Interviewer: The target is a winged helix-turn-helix domain-containing protein from Acinetobacter baumannii: VIGIVSQNIDSPTNPVRFTHHKIQIHDLILDSATQTVVRAGNNIELPPIQFKLLKILMRQSPKVVTKQELMMELWGDEEPESDALRSHIYNLRKMVDKPFDPKLLHTVAGVGLKIALEDSAA

The starting antibody Fv, numbered sequentially along each chain, is: VH: EVQLVESGGGVVQPGGSLRLSCVASGFTFSRTDMNWVRQAPGKGLEWVAFVGFGIDLKYYAESVRGRFTISRDDSKNTVFLQMDSLRPEDTAIYYCAKEPEVKDDDDDDSYFDHWGQGTLVTVSS VL: QSALTQPASVSGSPGQSITISCTGTSSEVGRLVVVSWYRQHPGEAPKAIIFDVSKRPSGISNRFSGSKFGNTASLTISGLQAEDEADYYCAAYLVFNRWLFGGGTKVTVL

This is the structural model for those sequences.
Amino acid sequence: VIGIVSQNIDSPTNPVRFTHHKIQIHDLILDSATQTVVRAGNNIELPPIQFKLLKILMRQSPKVVTKQELMMELWGDEEPESDALRSHIYNLRKMVDKPFDPKLLHTVAGVGLKIALEDSAA
Amino acid sequence: EVQLVESGGGVVQPGGSLRLSCVASGFTFSRTDMNWVRQAPGKGLEWVAFVGFGIDLKYYAESVRGRFTISRDDSKNTVFLQMDSLRPEDTAIYYCAKEPEVKDDDDDDSYFDHWGQGTLVTVSS
Amino acid sequence: QSALTQPASVSGSPGQSITISCTGTSSEVGRLVVVSWYRQHPGEAPKAIIFDVSKRPSGISNRFSGSKFGNTASLTISGLQAEDEADYYCAAYLVFNRWLFGGGTKVTVL
Repeated sequence: VIGIVSQNIDSPTNPVRFTHHKIQIHDLILDSATQTVVRAGNNIELPPIQFKLLKILMRQSPKVVTKQELMMELWGDEEPESDALRSHIYNLRKMVDKPFDPKLLHTVAGVGLKIALEDSAA
Repeated sequence: EVQLVESGGGVVQPGGSLRLSCVASGFTFSRTDMNWVRQAPGKGLEWVAFVGFGIDLKYYAESVRGRFTISRDDSKNTVFLQMDSLRPEDTAIYYCAKEPEVKDDDDDDSYFDHWGQGTLVTVSS
Repeated sequence: QSALTQPASVSGSPGQSITISCTGTSSEVGRLVVVSWYRQHPGEAPKAIIFDVSKRPSGISNRFSGSKFGNTASLTISGLQAEDEADYYCAAYLVFNRWLFGGGTKVTVL
């Protein structure tokens, strides 16, 4: 029921064989069944594009997702200008990361973005 | 040189309406979050409203929610505050304030780095 | 109850150091991850003097420093000068791009 490290084991005798729709990284929880996001116990309302952006990054955590992969996943064959993605990343960061510590959303220069709980000294 | 010039203040009766404007120059307005902050005579600062760039997200202080509407027109480098159902407690100098211009993907400084000189709104009978 | 509490006034003599506190009274306000400080001289617009708890905008004297501990942010003015006499406000960035200002502190230079 809970988090990424908590997996559903689908077996005939397991009472929790109903699927779980939650992804959790540290105190960031995304529930795709209810379309909700919680960070540090705070409900965060996101526009649909930013919800999907967050979901993509969380599903791939801690791997880096390239900007090209994000654009394809969000817009498919109708790629918008690159500034559209920048605007959504900026606002997503302000909504789920900026008012909280530790930071979970990271830009990897020249590569892309990731969500991870890093052992950050900086 | 960054400039923010507010206008549209004046005297209005309770229940009336005003529309404030803030014309911006000296920075890339379309990459800058904008805010209104007010100060009643002899009182402290109160944040009023926010409008984001790009996707035009808007947020309001509880004291003005449902009565005030913030908006922006990037073609005119202007932010607006439509104030309806005005009350005597809305009497204040209204400042336009900008947050830092976003130039890079990892720019995330947030504070009010430049302020206008304000426009006075007086709500009285 | 969401409030940022500042002392109403603080005073000091020229050359001394003073500290202005800014305390968040709720879990949302008390996180104090993004805090800024503004100075306002009479009849003027506010001016930013500290952002992100402890950083100074360009052109702000290193006599101004910021810090936080627990649910309290602090502004320290060292080497107090007559021009430091003003009102000082803290502001905290909250969820959903909202901001909350403290009630302000009048600094008097004796």

Where do they meet?

Designer: The heavy chain covers the target's helix around Tyr90 and Lys94, while the light chain reaches its loops around Ile44 and Phe100. Every structure and effect here is computed, not measured.

Interviewer: The first mutant combines heavy D109I with light R31Y and N97P. What do the original residues touch?

Designer: Asp109 grazes target Lys98, Arg31 holds target Pro99 and Phe100, and Asn97 hydrogen-bonds to target Lys94. Predicted affinity is far lower, so the start remains the baseline. Tyr31 trades Pro99 for target Ala40, and Pro97 lies against target Met95 without the Lys94 bond. Either loss could matter.

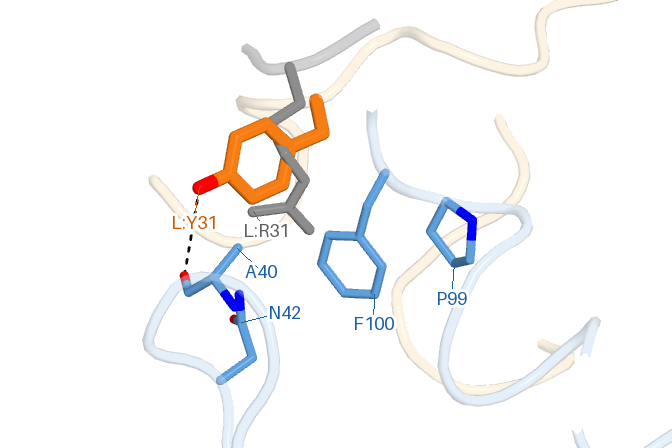
Light R31Y near target Pro99 and Phe100, with the old side chain gray, the new one orange and target residues blue. Here and below, any dashes link polar atoms that lie close in one sampled model; a bond that most other predictions lack is treated as absent in the text.

Interviewer: What about heavy F53I, G54N and D105W?

Designer: Phe53 rests on target Tyr90, Gly54 skims target Ser87, and Asp105 forms salt bridges with target Lys67 and Arg86. The calculation favors this mutant, which becomes the baseline. Ile53 and Asn54 both engage Ser87, while Trp105 lies against target Lys67, Leu85, Arg86 and Ile89. Burying that surface may outweigh the salt bridges, though no substitution is isolated.

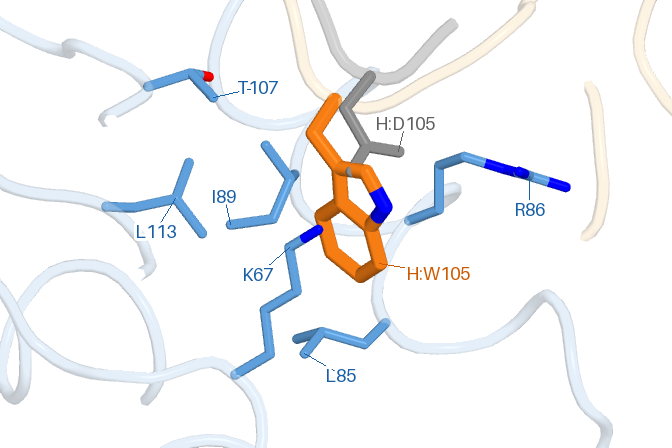
Heavy D105W with target Lys67, Leu85, Arg86 and Ile89.

Interviewer: Light Phe96 sits against target Ile44 and Met95. What does F96N do?

Designer: It is predicted to strengthen binding and is carried forward. Asn96 keeps those neighbors and hydrogen-bonds to the target backbone at Asn43 and Glu45, while heavy Tyr59 also reaches Glu45. An amide probably satisfies exposed backbone groups that a phenyl ring cannot.

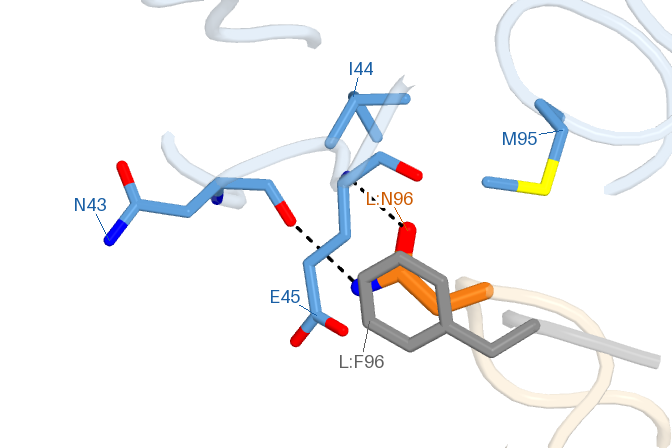
Light F96N with target Asn43, Ile44, Glu45 and Met95.

Interviewer: And light N96D, replacing that backbone-bonding amide?

Designer: Predicted affinity is lower. Asp96 makes no lasting contact, and heavy Tyr59 lets go too. Aspartate lacks the amide's hydrogen-bond donor and is probably repelled by target Glu45.

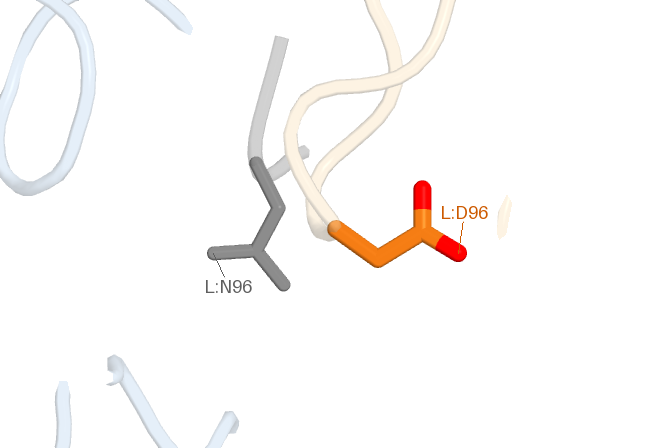
Light N96D, with the old binder laid onto the new pose.

Interviewer: How about heavy Y59K and D109G with light V33W?

Designer: Tyr59 touches target Glu45 and Met95, Asp109 brushes target Lys98, and Val33 nestles against target Pro99, Phe100 and Asp101. The combination is expected to reduce affinity. Lys59 gains a salt bridge to Glu45, but Trp33 and light Arg31 both lose Phe100. Tryptophan may be too bulky for that loop.

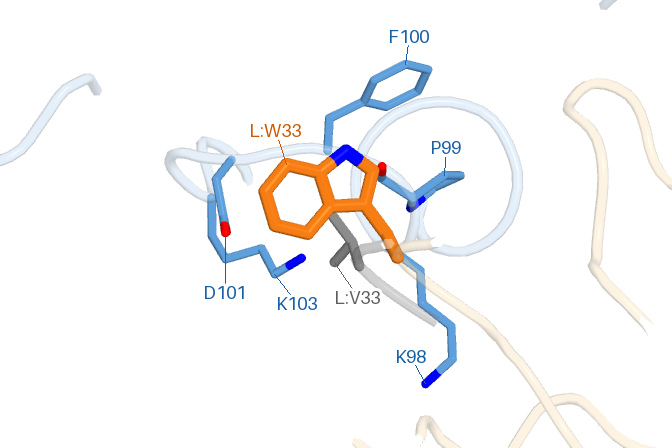
Light V33W with target Pro99, Phe100 and Asp101.

Interviewer: Heavy Asp109 only grazes target Lys98. What happens with D109S alone?

Designer: It is predicted to be neutral, so the baseline stands. Serine is equally peripheral, suggesting that this charge contributes little.

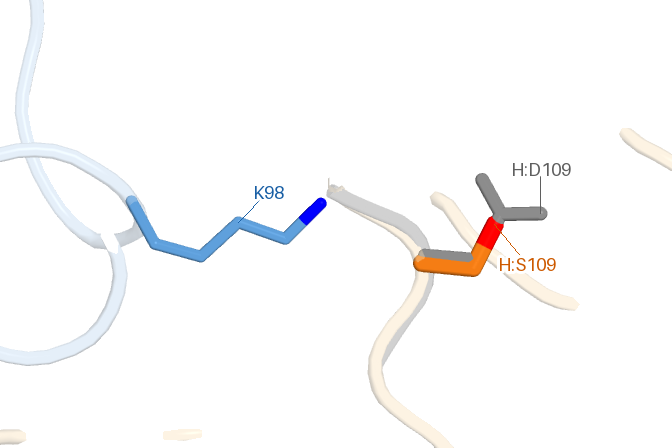
Heavy D109S with target Lys98.

Interviewer: And heavy N54R?

Designer: In this baseline, Asn54 has only glancing contacts, including target His88 and Asn91. Predicted affinity is about the same, and asparagine stays. Arg54 meets target Ser87 and His88 and forms a salt bridge with target Glu81. Perhaps desolvating and ordering the long side chain cancels the gain.

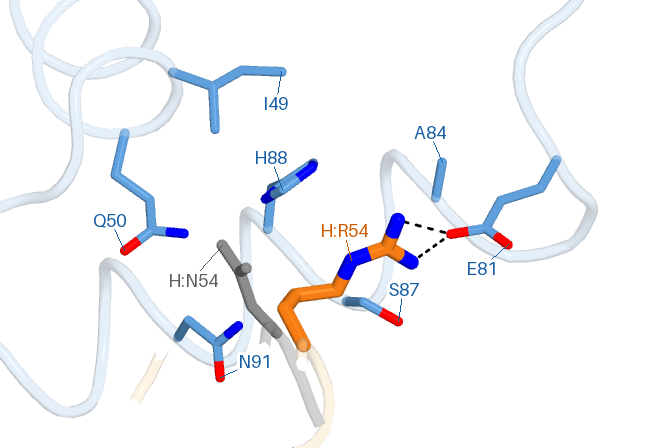
Heavy N54R with target Glu81, Ser87 and His88.

Interviewer: Take heavy D109E with light Y93D and V95P.

Designer: Asp109 is marginal, but Tyr93 lies against target Lys94, Lys98 and Pro99, and Val95 against target Asn42 and Phe100. This mutant is strongly disfavored by the calculation. No reliable pose emerges, so contacts cannot explain it. Removing the ring and constraining the loop with proline are both plausible causes.

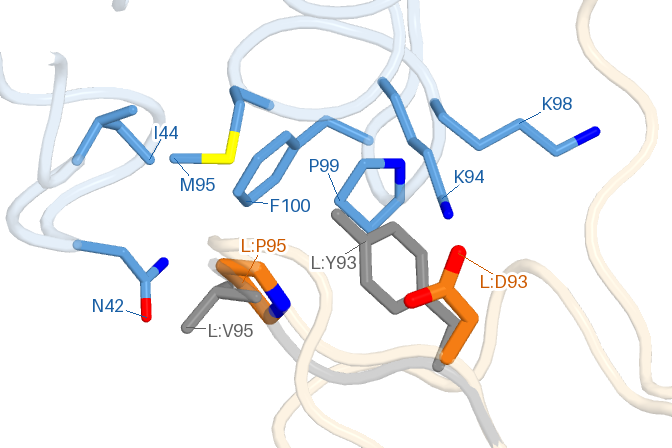
Light Y93D and V95P laid onto the baseline's pose, with target Lys94, Lys98, Pro99 and Phe100.

Interviewer: What of heavy V102I and D107S with light Y93T?

Designer: Val102 touches target Tyr90, Asp107 has no stable partner, and Tyr93 spans target Lys94, Lys98 and Pro99. These substitutions are predicted to weaken binding. Both heavy positions gain contacts, but Thr93 hardly reaches Pro99, and light Asn97 loses its bond to Lys94. Threonine is probably too short to replace the ring.

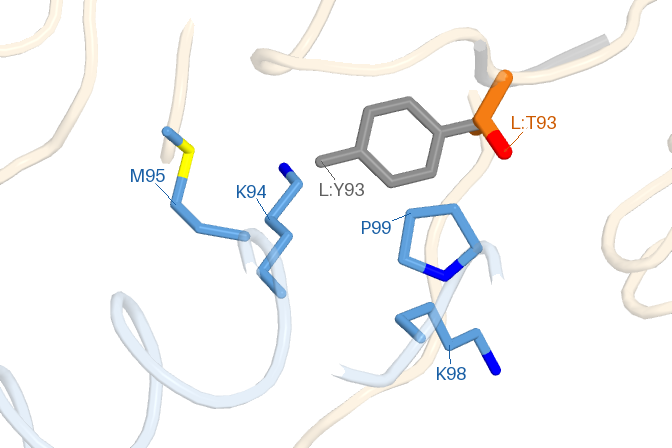
Light Y93T with target Lys94, Lys98 and Pro99.

Interviewer: How do heavy Y59I, D104N and S110D fare?

Designer: Tyr59 holds target Glu45 and Met95, Asp104 skims target Arg86, and Ser110 touches target Lys98. Together they are predicted to be deleterious. Asp110 forms salt bridges with target Lys94 and Lys98, but Ile59 and nearby heavy Leu57 lose their contacts. Those losses may outweigh the charge pairing.

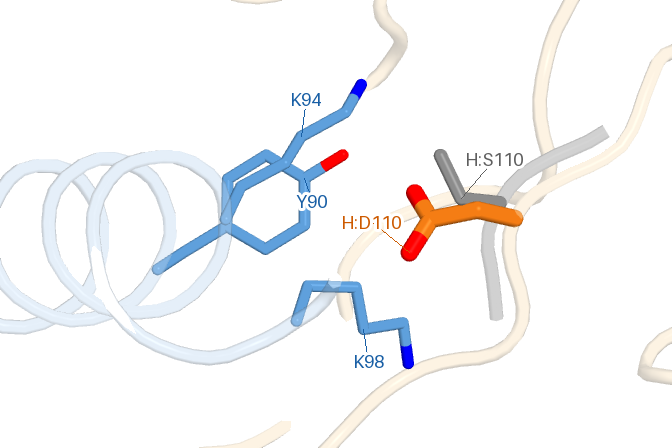
Heavy S110D with target Tyr90, Lys94 and Lys98.

Interviewer: And heavy R31D, N54H and K103E?

Designer: Arg31 pairs with target Asp83 but sits near the like charge of target Arg86. Asn54 and Lys103 touch only lightly. Predicted affinity is essentially unchanged, leaving the baseline in place. His54 and Glu103 remain marginal, while Asp31 loses the salt bridge and faces Asp83. With both charges nearby, this edge may have little net preference.

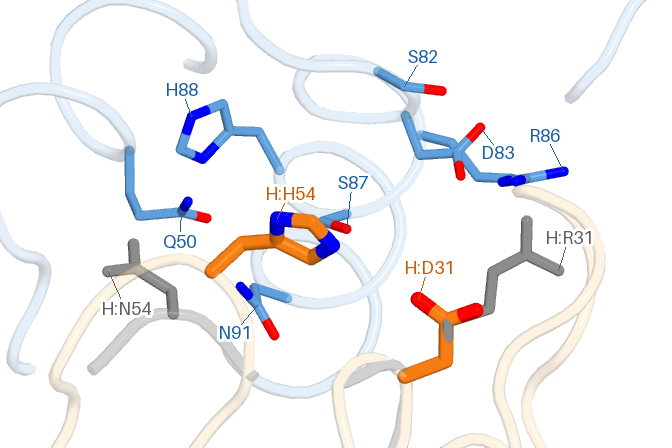
Heavy N54H and R31D with target Asp83, Arg86 and Ser87.

Interviewer: Consider heavy K103Y and D109E with light N96Y.

Designer: Lys103 and Asp109 graze target Arg86 and Lys98 respectively, and Asn96 bonds to the backbone of target Asn43 and Glu45. The calculation disfavors this mutant. Tyr96 keeps those bonds and Tyr103's backbone bonds to Arg86, but Tyr96 and heavy Tyr59 no longer lie against Glu45. The larger ring may fit less snugly.

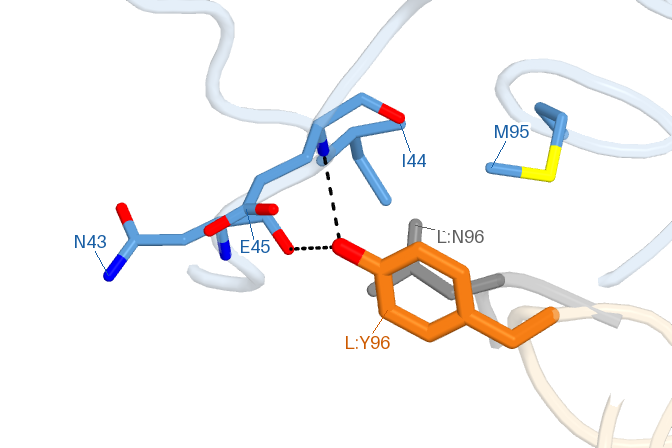
Light N96Y with target Asn43, Ile44, Glu45 and Met95.

Interviewer: What about heavy D106N with light V33G and N96S?

Designer: Asp106 skims target Arg93 and Thr107, while Val33 and Asn96 hold the target's Phe100 and Glu45 loops. Binding is predicted to weaken sharply. Asn106 changes little, Gly33 loses contact, and Ser96 retains only target Met95. Light Arg31 also detaches. The shorter side chains probably loosen both loops at once.

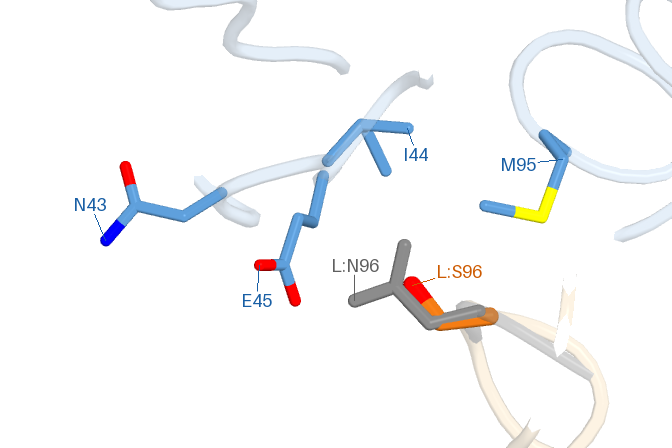
Light N96S with target Asn43, Ile44, Glu45 and Met95.

Interviewer: And heavy R31K with light Y93F and N96Q?

Designer: Arg31 pairs with target Asp83, Tyr93 bonds to the target Lys94 backbone, and Asn96 to that of target Asn43 and Glu45. This mutant is expected to enhance affinity and becomes the baseline. Lys31 keeps the salt bridge, Phe93 keeps the ring's packing without the hydrogen bond, and Gln96 retains Glu45. Heavy Ile53, Asn54 and Ile55 gain contacts as heavy Tyr59 withdraws. That resettling may help, but no single substitution can take credit.

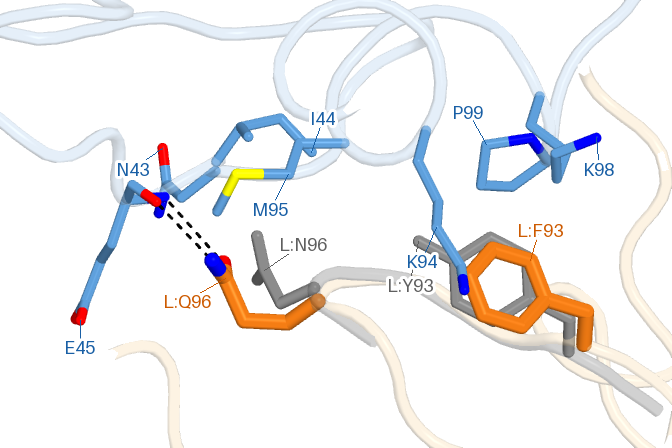
Light N96Q and Y93F with target Glu45, Lys94, Lys98 and Pro99.

Interviewer: How about heavy Y59N with light V33K and F93L?

Designer: Tyr59 now only brushes target Glu45 and Met95, Val33 touches target Pro99 through Asp101, and Phe93 covers target Lys94, Lys98 and Pro99. Predicted affinity is lower. Asn59 loses contact, yet Lys33 adds a salt bridge to Asp101 and Leu93 keeps the same partners. Heavy Ile53 and Asn54 lose some contacts, but the cause remains unclear.

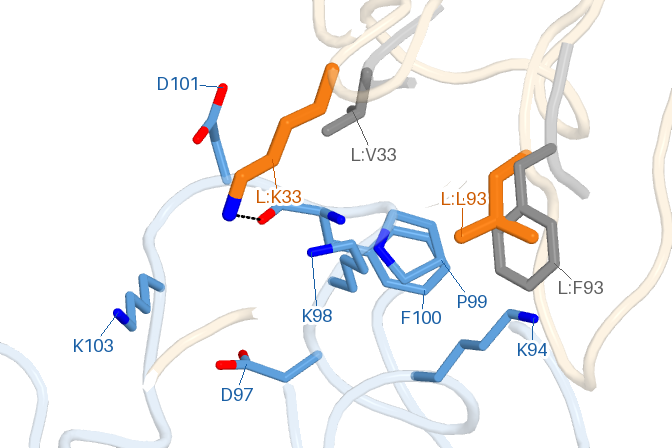
Light V33K and F93L with target Lys94, Pro99, Phe100 and Asp101.

Interviewer: Which design comes out best overall?

Designer: The one carrying heavy R31K, F53I, G54N and D105W with light Y93F and F96Q. Its modelled interface is confident, and its predicted affinity is far higher than the start's: VH: EVQLVESGGGVVQPGGSLRLSCVASGFTFSKTDMNWVRQAPGKGLEWVAFVGINIDLKYYAESVRGRFTISRDDSKNTVFLQMDSLRPEDTAIYYCAKEPEVKDWDDDDSYFDHWGQGTLVTVSS VL: QSALTQPASVSGSPGQSITISCTGTSSEVGRLVVVSWYRQHPGEAPKAIIFDVSKRPSGISNRFSGSKFGNTASLTISGLQAEDEADYYCAAFLVQNRWLFGGGTKVTVL

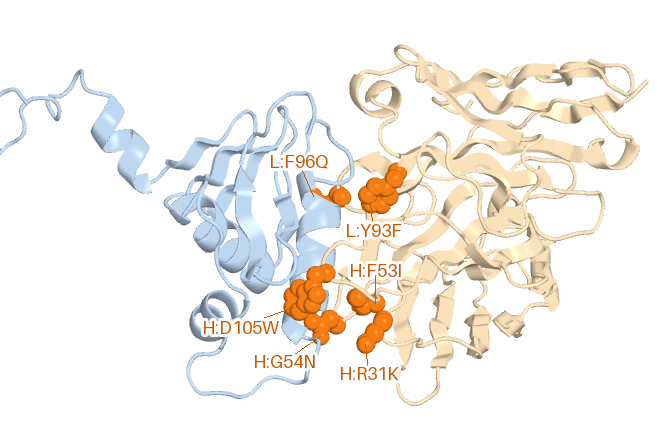
The final complex, target pale blue and binder pale orange, with side chains that differ from the start as orange spheres.

Interviewer: So what does this target want?

Designer: The predictions favor tryptophan at heavy 105 against target Leu85 and Ile89, with heavy Ile53 and Val102 on target Tyr90. Heavy Asp33 and Glu99 pair with target Lys94 in both the starting and final models, though neither is varied.

On the light chain, they favor an aromatic ring at 93 against target Lys94, Lys98 and Pro99, a compact valine at 33 beside target Phe100, and a neutral amide at 96 for the target Glu45 backbone. Heavy 31, 54 and 109 appear tolerant.

They argue against aspartate at light 96 and, less certainly because substitutions come grouped, against shrinking light 93, replacing light Val33 or heavy Tyr59, and putting proline at light 95 or 97. An extra salt bridge is no guarantee of higher predicted affinity here.